The target was a DUF4326 domain-containing protein from Sphingomonadaceae. Its binding site consisted of helical surfaces and neighbouring loops, with hydrophobic patches bordered by charged residues. Nothing was measured in a laboratory: structures and outcomes alike were computed predictions.

Target sequence: MITGNRRASGPPETFGNRPRRLQRTRRRNAFTPAGAIYVGRPTLWSNPFAGRPHIGHARSVILYRAWLADDLTPRILAAAGFGMDEIRTLARWRRRLLKALPRIAGKNLQCWCPTTSSWCHADVLLALANGATAE

The starting binder was a nanobody (VHH), numbered sequentially along its chain: QVQLQESGGGLVQAGGSLRLSCAASGSIFRKDIMGWYRQAPGKQREFVAISSGGNTVYAGSVKGRFTISRDNAKNTVYLQMNSLEPEDTAVYYCNVFTVKGVYWGQGTQVTVSA

Computed backbone of the complex, before any changes:
Amino acid sequence: MITGNRRASGPPETFGNRPRRLQRTRRRNAFTPAGAIYVGRPTLWSNPFAGRPHIGHARSVILYRAWLADDLTPRILAAAGFGMDEIRTLARWRRRLLKALPRIAGKNLQCWCPTTSSWCHADVLLALANGATAE
Amino acid sequence: QVQLQESGGGLVQAGGSLRLSCAASGSIFRKDIMGWYRQAPGKQREFVAISSGGNTVYAGSVKGRFTISRDNAKNTVYLQMNSLEPEDTAVYYCNVFTVKGVYWGQGTQVTVSA
Repeated sequence: MITGNRRASGPPETFGNRPRRLQRTRRRNAFTPAGAIYVGRPTLWSNPFAGRPHIGHARSVILYRAWLADDLTPRILAAAGFGMDEIRTLARWRRRLLKALPRIAGKNLQCWCPTTSSWCHADVLLALANGATAE
Repeated sequence: QVQLQESGGGLVQAGGSLRLSCAASGSIFRKDIMGWYRQAPGKQREFVAISSGGNTVYAGSVKGRFTISRDNAKNTVYLQMNSLEPEDTAVYYCNVFTVKGVYWGQGTQVTVSA
């Protein structure tokens, strides 16, 4: 049963097996449950803005969503200190990620963030790959 | 504020075709990702197709049969569904993924009879 992910608008909620975020832990070899996909580094799905100097975790997730929504123009990225090679790499990466979305659709996504964290790039991926109810 | 309205659903025999439309009111930008999802009774909602700046992505189960297209002047996204099969029966939803959030339509029923 998914209790925290149900919202009023959008399609009816008929089952409790919505794709959700799972936490990866070091407890035993960082196991990934069957049918789940790990979306942290160094995968295609990882957040290129995470762990950068002067970018906090929440802001990195905001940038990740803006990047996937195609809202981070080369001009904005250059002003933020990204070099041209990085900007081109981010553009190619976004295209590859979008083309690969079917591989994660319908699947639970695992990252290192606690499941209670308000900020995780996996939530952006879940919304993009599976759709989320409008808030 | 974005509002979405799907249309074009209905009853069709297997092998047939339908074209769904999703009209957006409010501010939609060409860069925003628009997509189609579907939910059959008793099943989880599944991804069908997205369109982003001229790039298109399809679920494997519909690739080659369905085509997403977009008319930015009309703020409308379309889903052309060909070679329909009974397993395509579902409520079809469009959405838009933006930097501010994800907005959904009300859905349109597609029923494919054998």

Initially, Phe97 in the binder's CDR3 packed against target Arg65, Ala69, Ala127 and Leu128. In CDR1, Lys31 formed a salt bridge with target Asp71, and in CDR2, Ser52 hydrogen-bonded to target Arg94. Framework residues Tyr37 and Arg45 bonded to the target backbone around Leu128 to Gly131. Each variant was compared with its parent, the best design up to that point.

## Variant 1: Y58Q+T98G+Y103W

Relative to the parent, Y58Q+T98G+Y103W showed a predicted loss of affinity. CDR2 position 58 gave up a faint contact with target Pro102. In CDR3, Gly98 kept the backbone hydrogen bond to target Arg65, and position 103 still made no stable contact. These small differences did not explain the loss, and the starting design was kept.

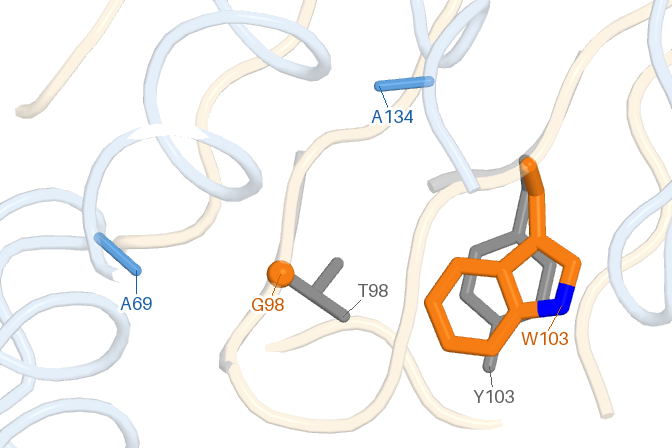
T98G+Y103W near target Ala69 and Ala134, with old side chains gray, new ones orange and target residues blue. In every panel, a dashed line is a polar contact in that particular model; some don't hold up in repeat predictions, and the text doesn't count them.

## Variant 2: T98L

With T98L, the binder was expected to bind more avidly, and it became the parent. Leucine made the same backbone bond to target Arg65 as threonine had, so the contacts offered no clear reason for the gain. Binder Asp32 also came close to target Asp71, pairing two negative charges.

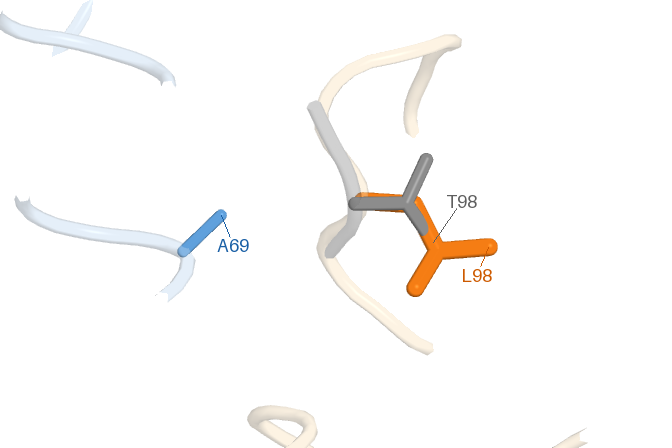
T98L beside target Ala69.

## Variant 3: F97I+V99A

F97I+V99A was predicted to be strongly affinity-lowering and was discarded. It could not be placed reliably on the target. In the parent, Phe97 had covered a largely hydrophobic patch, while Val99 had packed against target Ala66 and Asp71. Shrinking both CDR3 side chains probably removed too much packing.

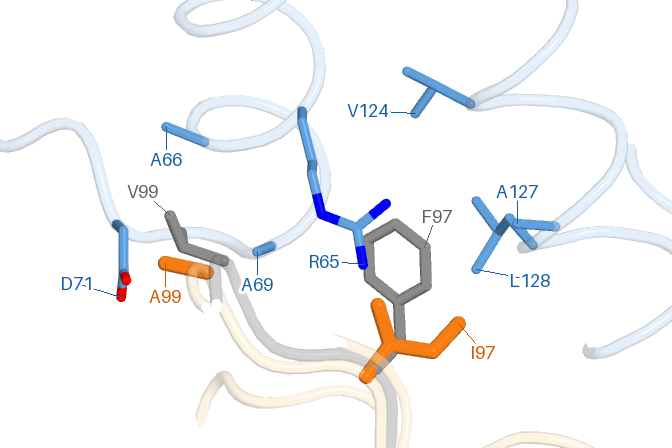
F97I+V99A laid onto the parent's pose, with target Arg65, Ala69, Asp71 and Leu128.

## Variant 4: S52T+G101N

With S52T+G101N installed, the design was modelled as an inferior binder and was not retained. Ser52's hydrogen bond to target Arg94 gave way to glancing contacts with Arg94 and Leu98, perhaps because threonine's methyl group repositioned the hydroxyl. In CDR3, Asn101 only brushed target Arg65, as glycine had.

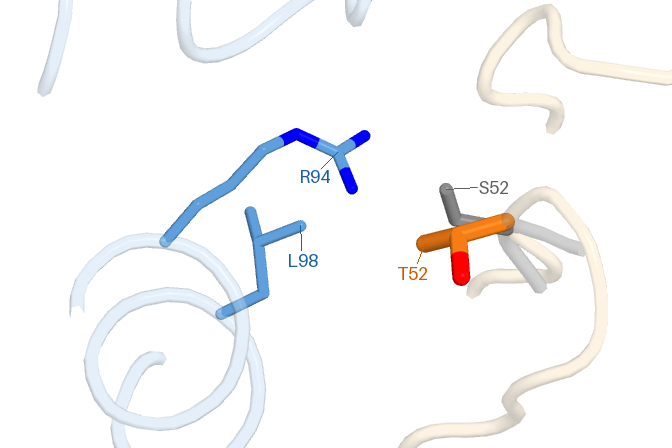
S52T beside target Arg94 and Leu98.

## Variant 5: V99G

Compared with the parent, the binder carrying V99G showed a large computed loss of affinity and was dropped. No dependable binding mode emerged. Val99 had combined a backbone bond to target Arg65 with packing against Ala66 and Asp71. Glycine removes that side chain and loosens the backbone, which this parent apparently could not accommodate.

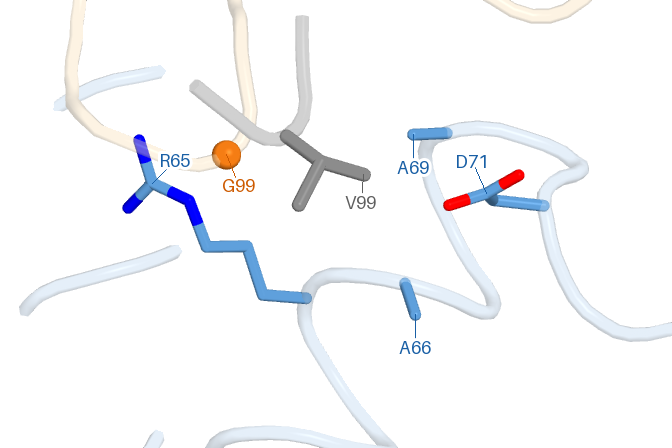
V99G with target Arg65, Ala66, Ala69 and Asp71.

## Variant 6: I50L+Y58W+V99S

With I50L+Y58W+V99S, the binder was expected to bind much as before, so the parent stayed. Ser99 preserved the contacts with target Arg65 and Ala66 and hydrogen-bonded to Asp71, a natural partner for a hydroxyl. In CDR2, Leu50 gained packing against target Leu128, while Trp58 merely grazed Pro102. Valine was therefore replaceable in this combination.

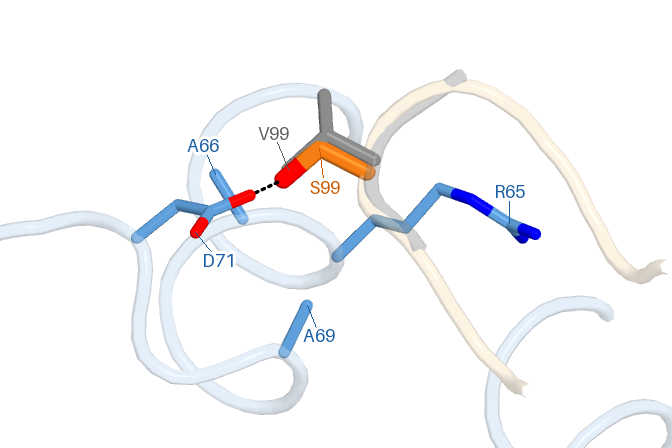
V99S with target Arg65, Ala66, Ala69 and Asp71.

## Variant 7: V99N+G101R

V99N+G101R was classed by the prediction as strongly affinity-lowering and was set aside. Its position on the target was uncertain. Besides replacing Val99's packing surface with an amide, it put a positive charge where Gly101 had skimmed target Arg65. Repulsion was plausible but could not be established.

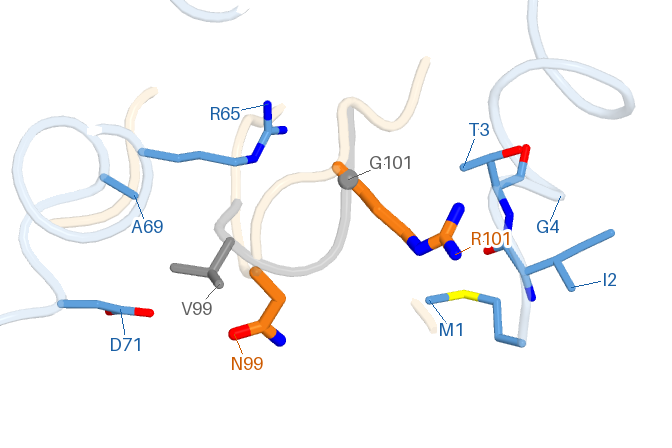
V99N+G101R laid onto the parent's pose, with target Arg65, Ala69, Asp71 and Met1 to Gly4.

## Variant 8: D32S+G53S+V99G

With D32S+G53S+V99G installed, the design was predicted to be a superior binder and became the parent. Ser32 removed CDR1's negative charge near target Asp71. In CDR2, Ser53 hydrogen-bonded to target Asp70, where glycine had made no stable contact. Gly99 traded valine's packing for a backbone bond to target Asp71 and kept the one to Arg65, although binder Lys31 lost its salt bridge.

Since V99G alone had fared so poorly, its effect evidently depended on one or both serines. Together, the substitutions probably suited the target's two aspartates by offering neutral hydrogen-bond donors.

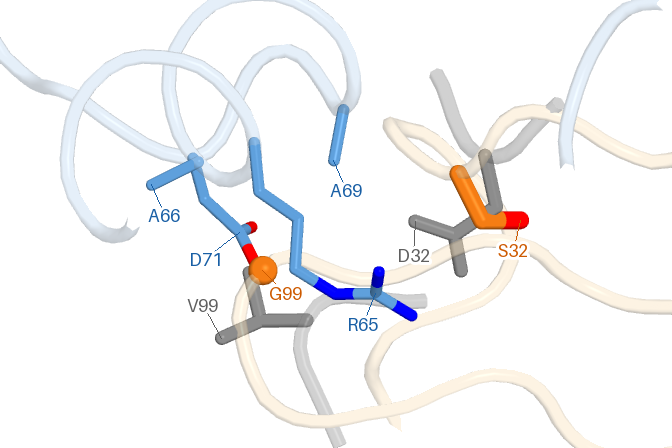
D32S+V99G with target Arg65, Ala66, Ala69 and Asp71.

## Variant 9: K31E+L98M

Against the new parent, K31E+L98M showed essentially no change in predicted affinity and was not adopted. Glu31 packed against target Asp70, which lysine had only brushed, while Met98 lost the backbone bond to target Arg65. The tolerated charge reversal suggested that Lys31's positive charge mattered little in this background.

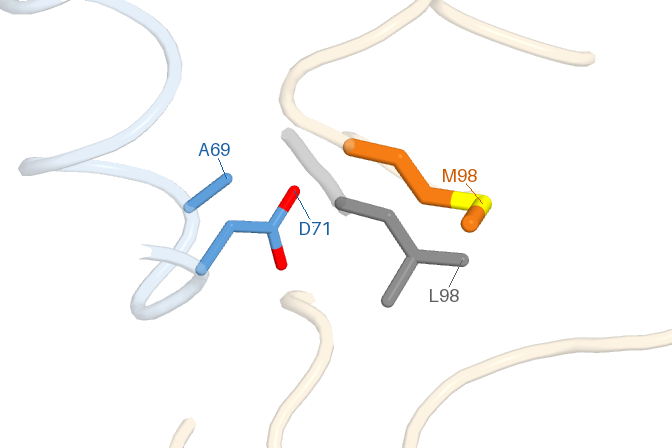
L98M near target Ala69 and Asp71.

## Variant 10: F97V+Y103H

With F97V+Y103H, the binder was expected to bind far less avidly, and the parent was kept. No reliable complex was obtained. Tyr103 had made no lasting contact, whereas Phe97 had rested against target Arg65, Ala69 and Leu128. Loss of that ring was the likelier cause, though it was not isolated.

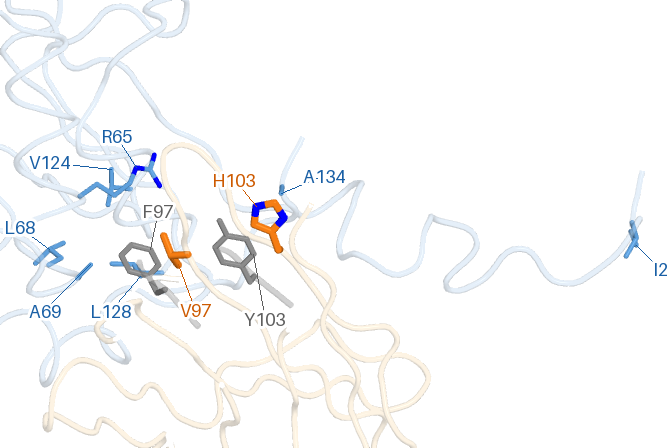
F97V+Y103H with target Arg65, Ala69, Val124, Leu128 and Ala134.

## Variant 11: F97L

F97L was computed to be strongly affinity-lowering and was rejected. Leucine still reached target Arg65, Ala69 and Leu128, but the binder shifted, losing the backbone bonds from its Leu98 to target Arg65 and from Gly99 to target Asp71. This single substitution suggested that hydrophobicity was insufficient, and that phenylalanine's broad, flat ring helped hold CDR3 in register.

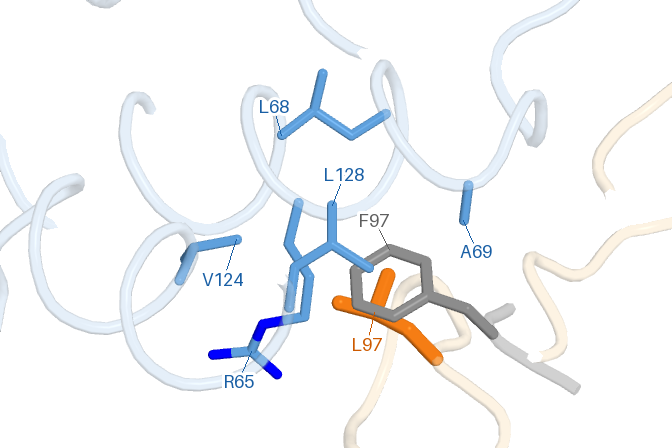
F97L with target Arg65, Leu68, Ala69, Val124 and Leu128.

## Variant 12: G54T+L98T

With G54T+L98T installed, the design was modelled as a superior binder and became the parent. Where CDR2's Gly54 had made no stable contact, threonine hydrogen-bonded to target Arg94 and packed against Arg95. Binder Asn55 also engaged the target's Arg95 backbone and Leu98, and Phe97 reached target Val124. These gains apparently outweighed the loss of Ser52's bond to target Arg94 and of the backbone bonds from positions 98 and 99 to target Arg65. The CDR2 contacts were the likelier source, but Thr54 was not tested alone.

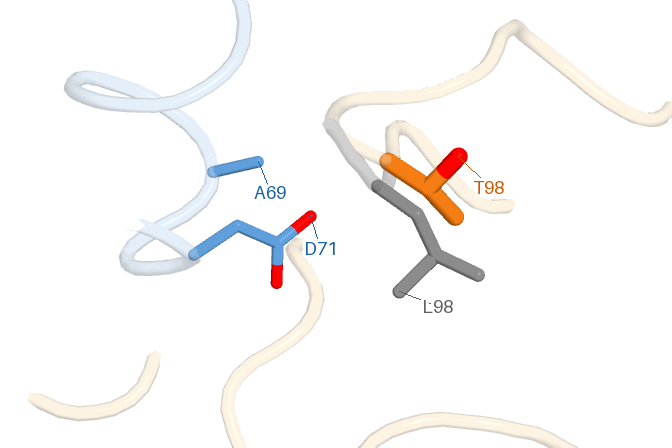
L98T near target Ala69 and Asp71.

## Variant 13: K31Q+I33W

Relative to that parent, K31Q+I33W showed a large predicted loss of affinity and was discarded. Gln31 had only slight contact with target Asp70, against which lysine had packed. Ile33 had fitted against target Ala69, Leu98 and Leu128; tryptophan left Leu128, reaching Arg94 and the Leu68 backbone. Binder Ser53 and Thr54 both lost their hydrogen bonds, suggesting that the bulky indole displaced CDR2.

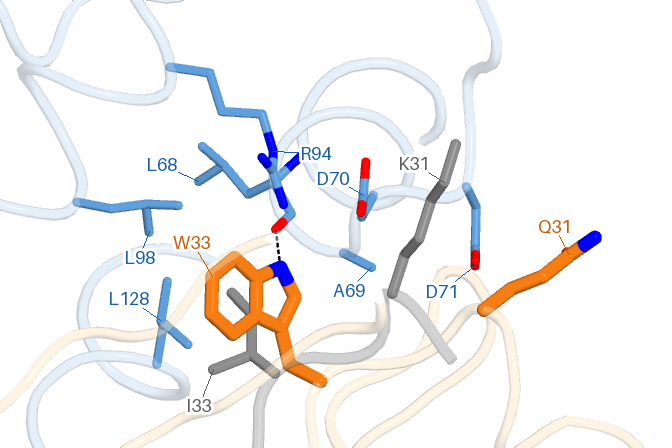
K31Q+I33W with target Leu68, Ala69, Asp70, Arg94, Leu98 and Leu128.

## Variant 14: V102G

With V102G, the binder was expected to bind about as well as before, and the parent was retained. Valine had hardly touched target Arg65, whereas glycine formed backbone bonds with target Thr133 and Ala134. Binder Thr98 regained its bond to target Arg65, but Ile33 and Arg45 each lost some packing, so the changes may have cancelled.

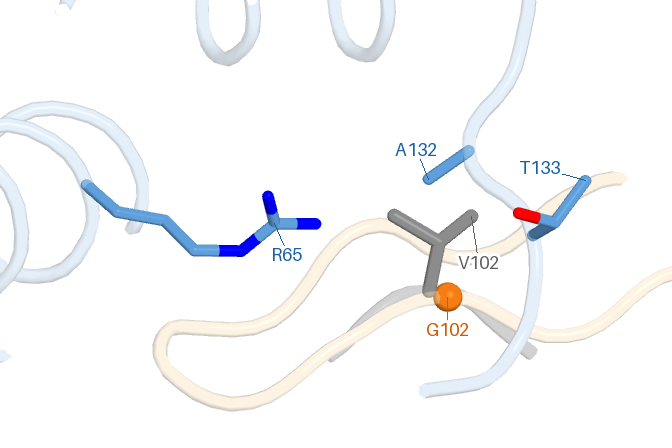
V102G with target Arg65, Ala132 and Thr133.

## Variant 15: F29T+N55H+F97S

F29T+N55H+F97S was predicted to be strongly affinity-lowering and was dropped. CDR1 position 29 remained at the fringe of target Asp71. His55 packed against target Arg95 and Leu98 but lacked asparagine's bond to the Arg95 backbone. Ser97 scarcely reached target Ala69 and Leu128, probably leaving the hydrophobic patch poorly covered.

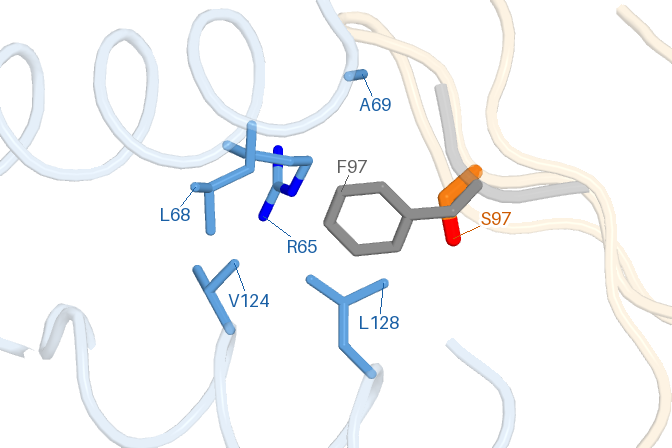
F97S with target Arg65, Leu68, Ala69, Val124 and Leu128.

## Variant 16: I50L+S53N+T54R

With I50L+S53N+T54R installed, the design was computed to be an inferior binder and was not kept. Position 50 stayed marginal, and Asn53 lost serine's bond to target Asp70. Arg54 made no stable contact, perhaps repelled by target Arg94 and Arg95, which threonine had engaged. Binder Asn55 also lost its contacts, and Ser52's restored bond to target Arg94 apparently did not compensate.

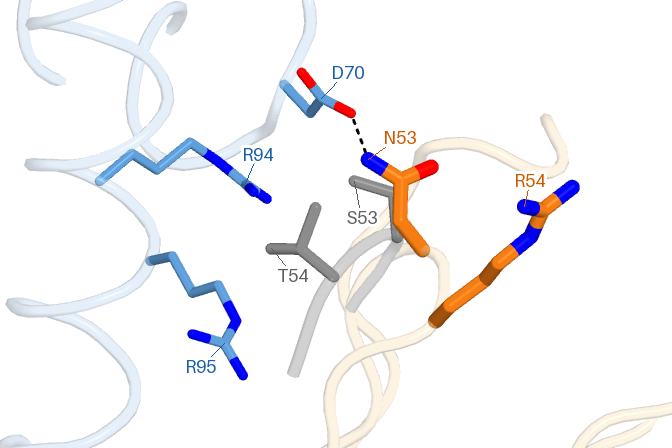
S53N+T54R with target Asp70, Arg94 and Arg95.

## Variant 17: S53D+F97Y

Compared with the parent, S53D+F97Y showed a large predicted loss of affinity and was rejected. Asp53 replaced a hydrogen bond to target Asp70 with a like-charge pairing, and binder Thr54 lost its bond to target Arg94. Tyr97 kept most of phenylalanine's packing but not that with target Val124. Charge repulsion, tyrosine's added hydroxyl or both could have been responsible.

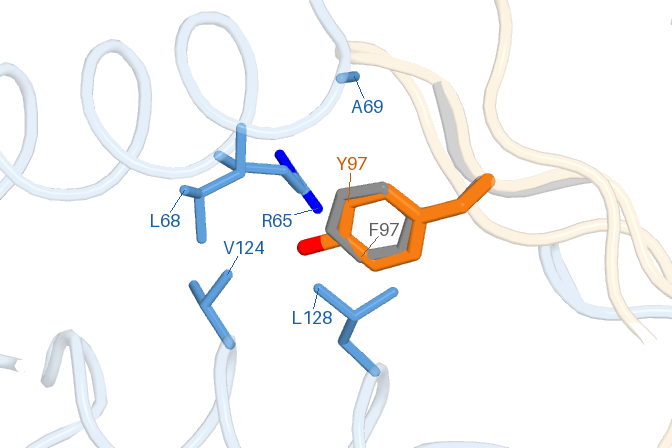
F97Y with target Arg65, Leu68, Ala69, Val124 and Leu128.

## The resulting design and the target's preferences

The best design was variant 12, which differed from the start by D32S+G53S+G54T+V99G, position 98 having returned to threonine. It was predicted to bind far better than the starting nanobody, with a confidently modelled interface.

Its sequence was: QVQLQESGGGLVQAGGSLRLSCAASGSIFRKSIMGWYRQAPGKQREFVAISSSTNTVYAGSVKGRFTISRDNAKNTVYLQMNSLEPEDTAVYYCNVFTGKGVYWGQGTQVTVSA

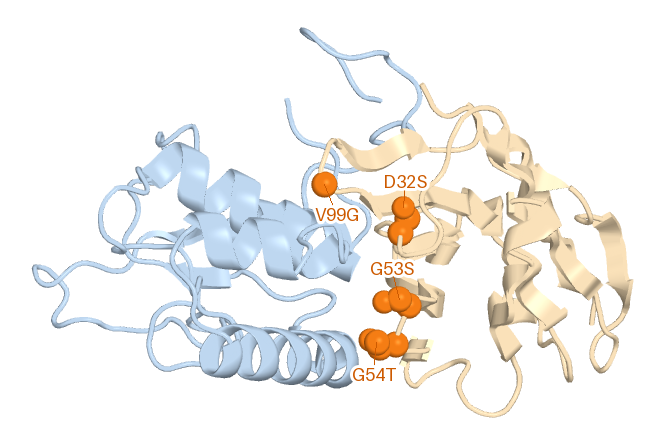
The whole final complex, with the target pale blue, the binder pale orange and side chains differing from the start as orange spheres.

The predictions favored a hydrophobic core built on binder Phe97, against target Arg65, Ala69, Val124 and Leu128, with the compact Ile33 against target Ala69, Leu98 and Leu128. Framework residues Tyr37, Arg45, Phe47, Tyr93 and Trp104 extended the interface but were never varied.

Around this core, the predictions favored small, neutral binder residues: Ser32 in place of an acid near target Asp71, Ser53 bonding to target Asp70, and Thr54 and Asn55 engaging target Arg94 and Arg95. These preferences came from combined substitutions, and Gly99 was favored only alongside the two serines. Positions 31 and 102 appeared more tolerant.

The changes to avoid were replacement of Phe97, which accompanied a large predicted loss every time, and, less certainly, a bulky residue at 33, an acid at 53 facing target Asp70, or a basic residue at 54 facing the target's arginines.